# Fitting a helical minibinder to a DUF541 domain-containing protein

The surface covered by the binder is a stretch of β-strands with a helix and several loops at its margins, where nonpolar side chains lie among acidic ones. It belongs to a DUF541 domain-containing protein from Bacteroidota. The binder has 68 residues in three helices, and each step tries one or two swaps on the best design so far. All structures and outcomes here are computed from predicted interfaces rather than measured.

Target sequence: MRTFKTFFVLVSITCISNAILGQAAGNYFFNQSKSKSDVSGGIYDESVYRGYVQQNQYYPTTVSSNDTAFTLECNAIMNVKADEYVMVLGTSQIAESLEDCHQMINKRIDNFKQAIFTLGITNQDIYVDYISQFPIFEIEVEKKLFSKTYHEIPSGYELKKNIHVHYKSREVAEKLMIEAAKNEIYDIIKVDYIVDNQAQIYDSLRQVCIKSIQKKVAELQKLGIKTESQYQLAYENMQATYPLERYSTYAEFARYNTGSSKMGSKVISHYNVPALFYNPLNFKNYEYVVNPVVLEPVIQYTYSLKIKYVLKKR

Starting binder: STPDEQLQRKADRLLLRLVEKLDERLRAGMPGDDILARLARIEQSARMARDPEVARLYRDVAARAAAQ

At the start, binder helix 1 runs from the target's helix at Asp100 and Met104, across Ile94, to the strand residues Ile139 and Tyr150. Helix 2 returns alongside it, meeting the target's Glu152, Glu158 and Ser92.

## The contact faces of helices 1 and 2

Step 1 pairs L7I with L18D. If these swaps go ahead, the best design so far is predicted to remain the better binder by a wide margin. Binder Leu7 rests against the target's Asp100, Gln103 and Met104, and binder Leu18 against Ile136 and Glu138. The variant cannot be placed reliably on the target. An aspartate beside Glu138 would plausibly be repelled, and β-branched isoleucine suits a helix less well than leucine, so either swap could contribute.

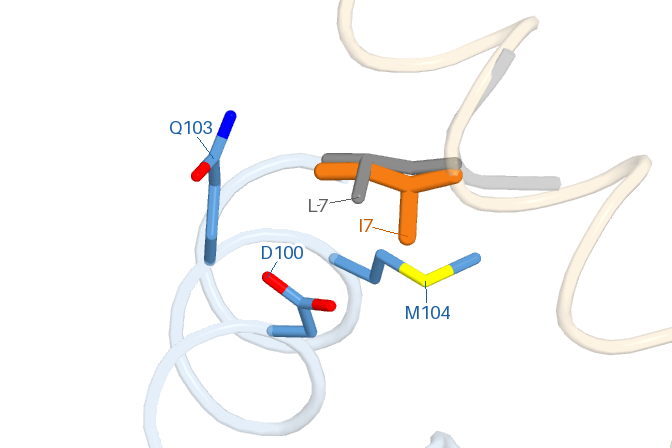
L7I on the earlier design's pose near target Asp100, Gln103 and Met104, with the old side chain gray, the new one orange and target residues blue. The close-ups each come from a single predicted structure, whose polar contacts are dashed; only those that persist from model to model count as bonds in the text.

In step 2, with R41Y and R50G installed, the design is expected to prove an inferior binder. Binder Arg41 forms a salt bridge with target Glu158, and Arg50, in the loop after helix 2, forms one with target Glu184. The new binding arrangement is uncertain, but neither replacement carries a charge. Weaker attraction to this acidic surface may be responsible, as may a loop loosened by glycine.

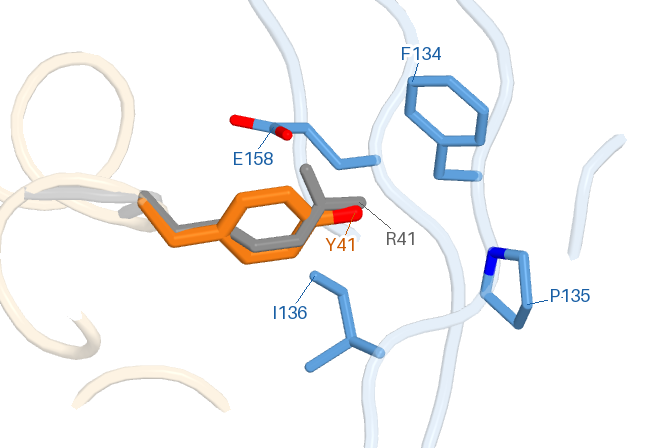
R41Y on the earlier design's pose, beside target Phe134, Pro135, Ile136 and Glu158.

Once K10R and L14A are in the sequence, in step 3, predicted affinity is lower. Binder Lys10 pairs with target Asp100, while binder Leu14 covers the target's Ile94, Ala95 and Ser155. No dependable complex emerges for the variant. Arginine preserves the positive charge, whereas alanine removes most of a nonpolar side chain, so L14A is the likelier cause.

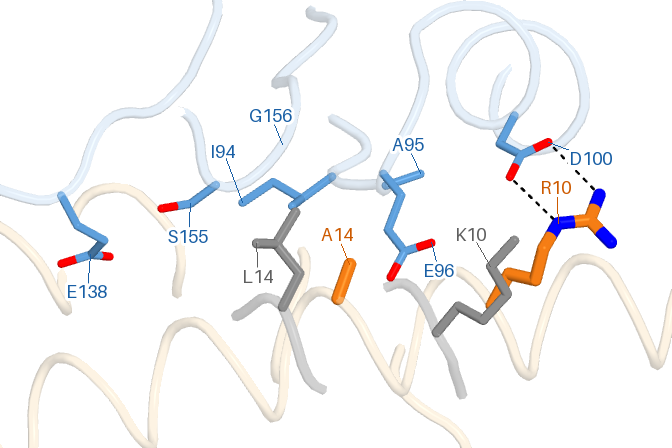
L14A and K10R among target residues including Ile94, Ala95, Asp100 and Ser155.

Under R41W and Q44Y, in step 4, computed affinity holds about steady. Binder Trp41 gives up the salt bridge and only grazes the target's Ile94, Phe134 and Glu158. Binder Gln44 lies against target Thr91 and hydrogen-bonds to Asp187. Its tyrosine replacement reaches further, bonding to Thr91 and the backbone of Gly90, Glu184 and Tyr186. The binder also shifts, and its Arg25 leaves target Tyr150. Gains and losses may cancel, and neither swap is kept.

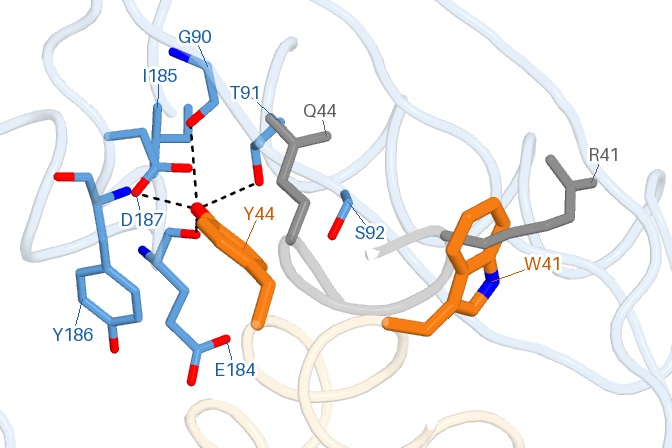
Q44Y and R41W with target residues including Gly90, Thr91, Glu184, Tyr186 and Asp187.

Step 5 combines L18M and R41D. If both go ahead, the best design so far is predicted to be roughly matched. Binder Met18 keeps leucine's contact with target Ile136 but not with Glu138, and binder Asp41 hardly reaches Glu158, the former salt-bridge partner. In the shifted complex, binder Arg17 also stops packing against Glu138. Since even a charge reversal is tolerated here, the bridge from position 41 appears dispensable. The starting design stays.

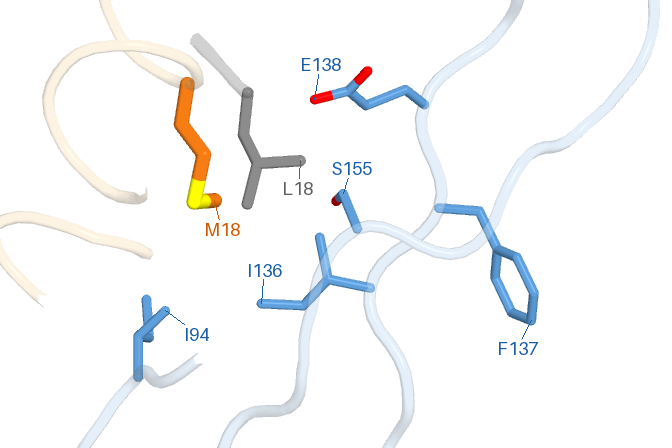
L18M beside target Ile94, Ile136, Phe137, Glu138 and Ser155.

## The middle and ends of helix 1

With D4H and L14S installed in step 6, the design is modelled as an inferior binder. Binder Asp4 only brushes the target's Gln103 and Lys107, while binder Leu14 sits over Ile94 and Ala95. The variant's contacts are unresolved, but a small, polar serine seems a poor cover for that nonpolar patch.

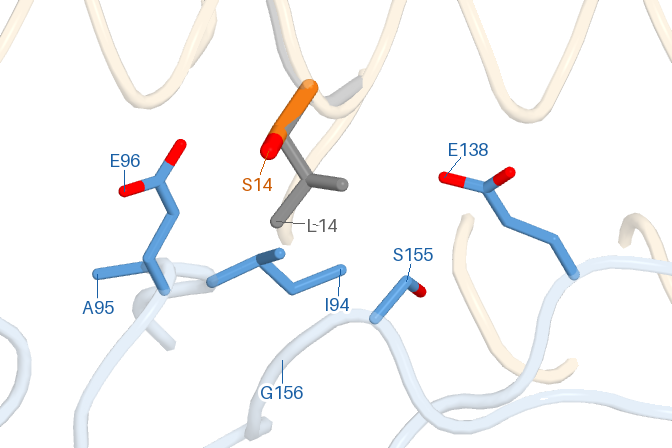
L14S on the earlier design's pose, near target Ile94, Ala95, Glu96 and Ser155.

Step 7 brings in L14A and A28V, and once they are in the sequence, expected affinity is lower. Binder Ala28 lies at the very edge of contact with target Tyr150, and this variant too lacks a trustworthy placement. Shortening binder Leu14 has now accompanied a decline with three different partner swaps. None isolates it, but together they suggest that its packing on target Ile94 and Ala95 matters.

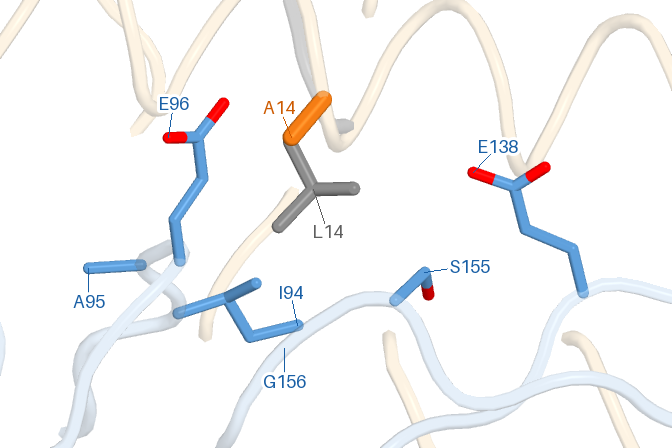
L14A on the earlier design's pose, near target Ile94, Ala95, Glu96 and Ser155.

## Helix 3 and the rim of the interface

Under R59W alone, in step 8, predicted affinity stays about level. Neither arginine nor tryptophan makes a lasting target contact from this position in helix 3. The binder shifts, bringing its Leu22 onto target Ile139 while its Arg17 stops packing on Glu138. A large aromatic group apparently adds little without a steady partner, and the swap is set aside.

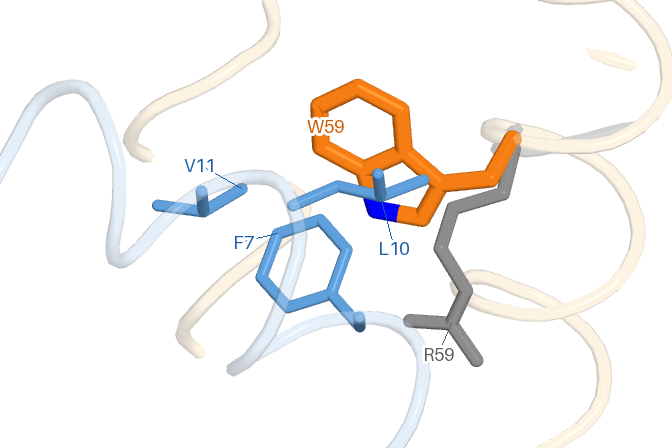
R59W with the old binder laid onto the new pose, showing target Phe7, Leu10 and Val11.

If L7Y goes ahead in step 9, the best design so far is expected to remain the better binder. Binder Leu7 fits against Asp100, Gln103 and Met104 of the target's helix, and with tyrosine the complex is no longer well defined. The decline belongs to this swap alone. One reasonable reading is that the long, rigid ring fits poorly where the two helices meet.

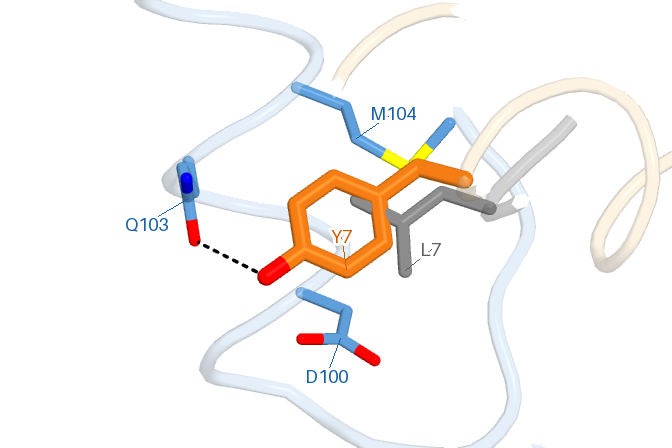
L7Y beside target Asp100, Gln103 and Met104.

With A40L installed in step 10, the design is predicted to be a roughly equivalent binder. Binder Ala40 has no consistent partner, whereas leucine, in a shifted complex, touches Phe8 near the target's N-terminus. That contact lies outside the main site and brings no evident benefit, so alanine stays.

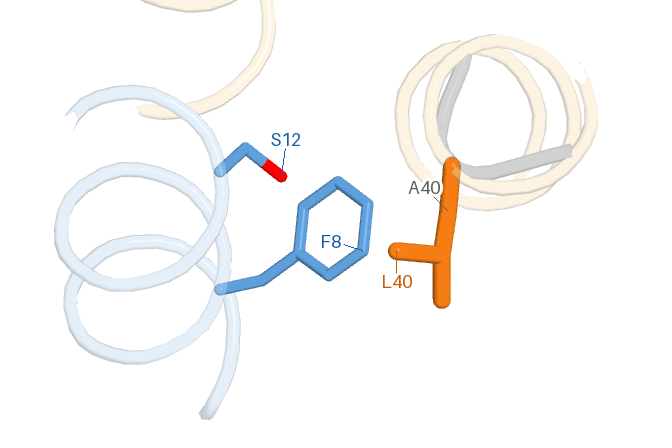
A40L with the old binder laid onto the new pose, showing target Phe8 and Ser12.

## The surface around target Ile94 and Met104

Once A11F and S45Y are in the sequence, in step 11, predicted affinity is far higher. Binder Ala11 already touches target Met104, and phenylalanine offers that flexible side chain a much broader face. Binder Ser45 hydrogen-bonds to target Ser92 and touches Ile94. Tyr45 keeps both interactions, adds a hydrogen bond to Glu158, and lies against Ser92, Gln93 and Glu158.

The binder resettles, and its Arg17 gains a salt bridge with target Glu96. Binder Leu14, Arg17 and Leu18 lose their packing on target Ser155, Glu138 and Ile136, respectively. The rings probably fill space that the small side chains leave open, although their separate shares are unknown. Both swaps are carried forward in the new best design so far.

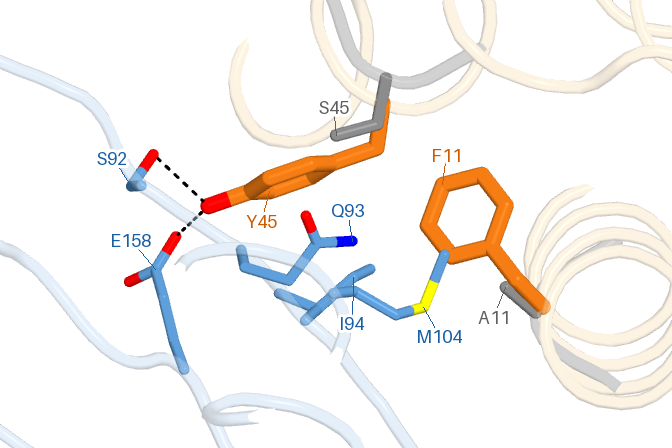
S45Y and A11F with the old binder laid onto the new pose, showing target Ser92, Gln93, Ile94, Met104 and Glu158.

## The strands bearing target Ile139 and Tyr150

Under R25A, in step 12, computed affinity goes up. Binder Arg25 lies against target Ile139 and hydrogen-bonds to its backbone, whereas alanine rests on Tyr150. As the binder shifts, its Lys21 meets target Glu138, its Ala28 meets Val141, and its Met30 gains a backbone hydrogen bond with Tyr150. Removing a long side chain seems to let this end of the helix seat more closely, outweighing the lost bond. R25A joins the best design so far.

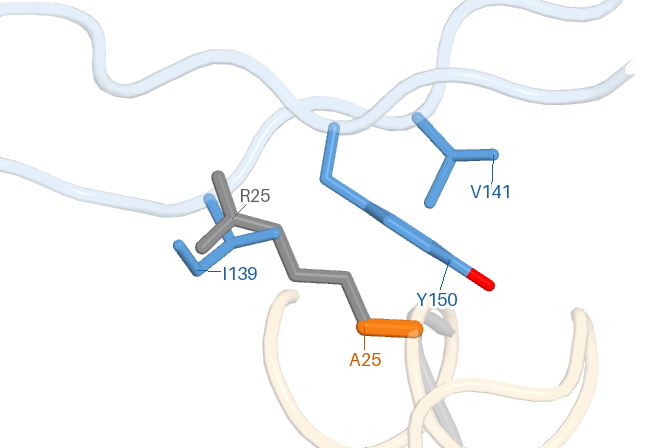
R25A with the old binder laid onto the new pose, showing target Ile139, Val141 and Tyr150.

If A28M and E43A go ahead in step 13, the best design so far is about matched in predicted binding. Binder Met28 retains alanine's contact with target Val141 and its backbone hydrogen bond with Tyr150, and also reaches Lys143 and Lys148, with a backbone bond to the latter. Binder position 43 has no stable partner before or after. Elsewhere, binder Asp33 loses its salt bridge with target Lys266, perhaps offsetting the additions. Neither swap is kept.

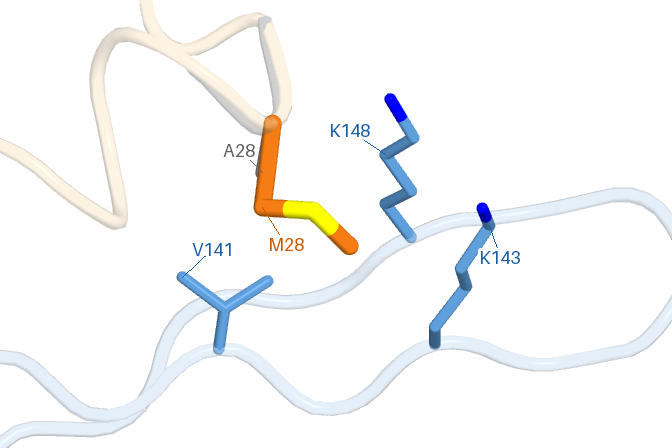
A28M with the old binder laid onto the new pose, showing target Val141, Lys143 and Lys148.

## Target Glu138 and other charged sites

With D4Y and L18H installed in step 14, the design is expected to prove a far inferior binder. Binder Asp4 now forms a salt bridge with target Lys107, and tyrosine finds nothing to replace it. Binder Leu18 lies on target Glu138, while histidine moves to Ile139. The shift also separates binder Lys21 from Glu138 and binder Asp33 from Lys266. Either swap may be responsible, but the results with aspartate, methionine and histidine suggest that position 18 prefers a nonpolar side chain.

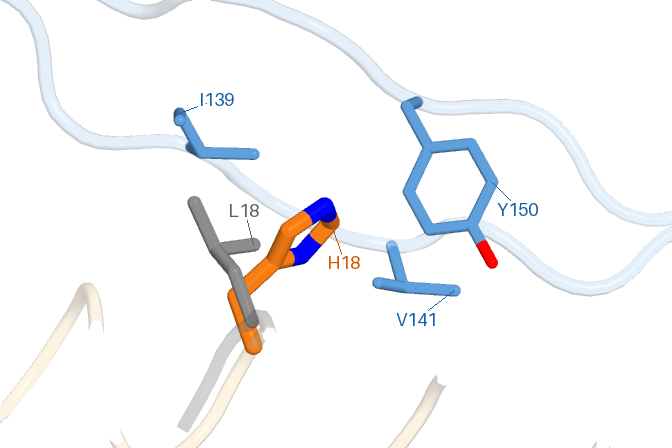
L18H with the old binder laid onto the new pose, showing target Ile139, Val141 and Tyr150.

Once R17I and Y45R are in the sequence, in step 15, modelled affinity is far lower. Binder Arg17 bridges the target's Glu96 and Glu138, and binder Tyr45 links Ser92 and Glu158 while covering Ile94. The variant has no reliable docked position. Isoleucine cannot form salt bridges and arginine lacks tyrosine's ring, so both swaps plausibly contribute.

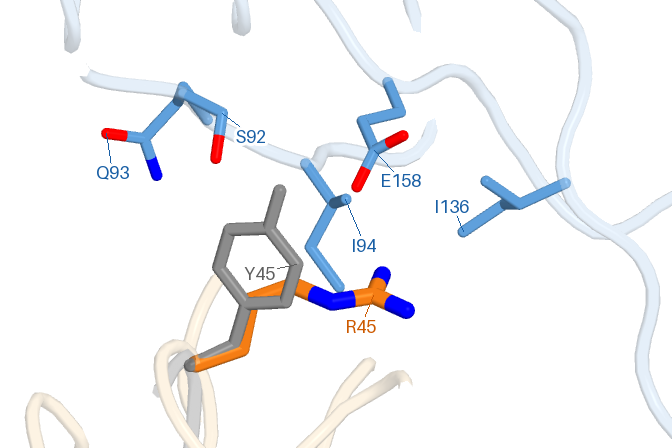
Y45R on the earlier design's pose, near target Ser92, Gln93, Ile94, Ile136 and Glu158.

## The interface as a whole

The best design overall carries A11F, R25A and S45Y. It is predicted to bind far better than the start, and its interface is modelled with confidence.

Final binder: STPDEQLQRKFDRLLLRLVEKLDEALRAGMPGDDILARLARIEQYARMARDPEVARLYRDVAARAAAQ

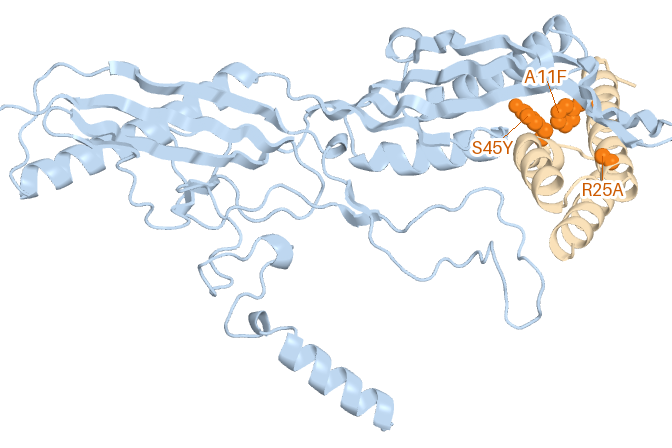
The final complex, with the target pale blue, the binder pale orange and the side chains that differ from the start as orange spheres.

The predictions favor a nonpolar stripe along binder helix 1, made of Leu7, Phe11, Leu14, Leu15 and Leu18, running from target Met104 over Ile94 toward Glu138. They favor aromatic rings at 11 and 45 together, with Tyr45 bonding to target Ser92 and Glu158, but a small side chain at 25, facing Tyr150. Complementary charges surround this core: binder Lys10, Arg17, Lys21 and Arg38 meet target carboxylates, while binder Asp4 and Asp33 meet lysines.

Added bulk at binder positions 28, 40, 44 and 59 brings no clear predicted gain in the variants tried. The predictions disfavor tyrosine at 7 and, on the evidence of paired swaps, a shortened side chain at 14, a polar or acidic one at 18, and the joint replacement of Arg41 and Arg50 or of Arg17 and Tyr45.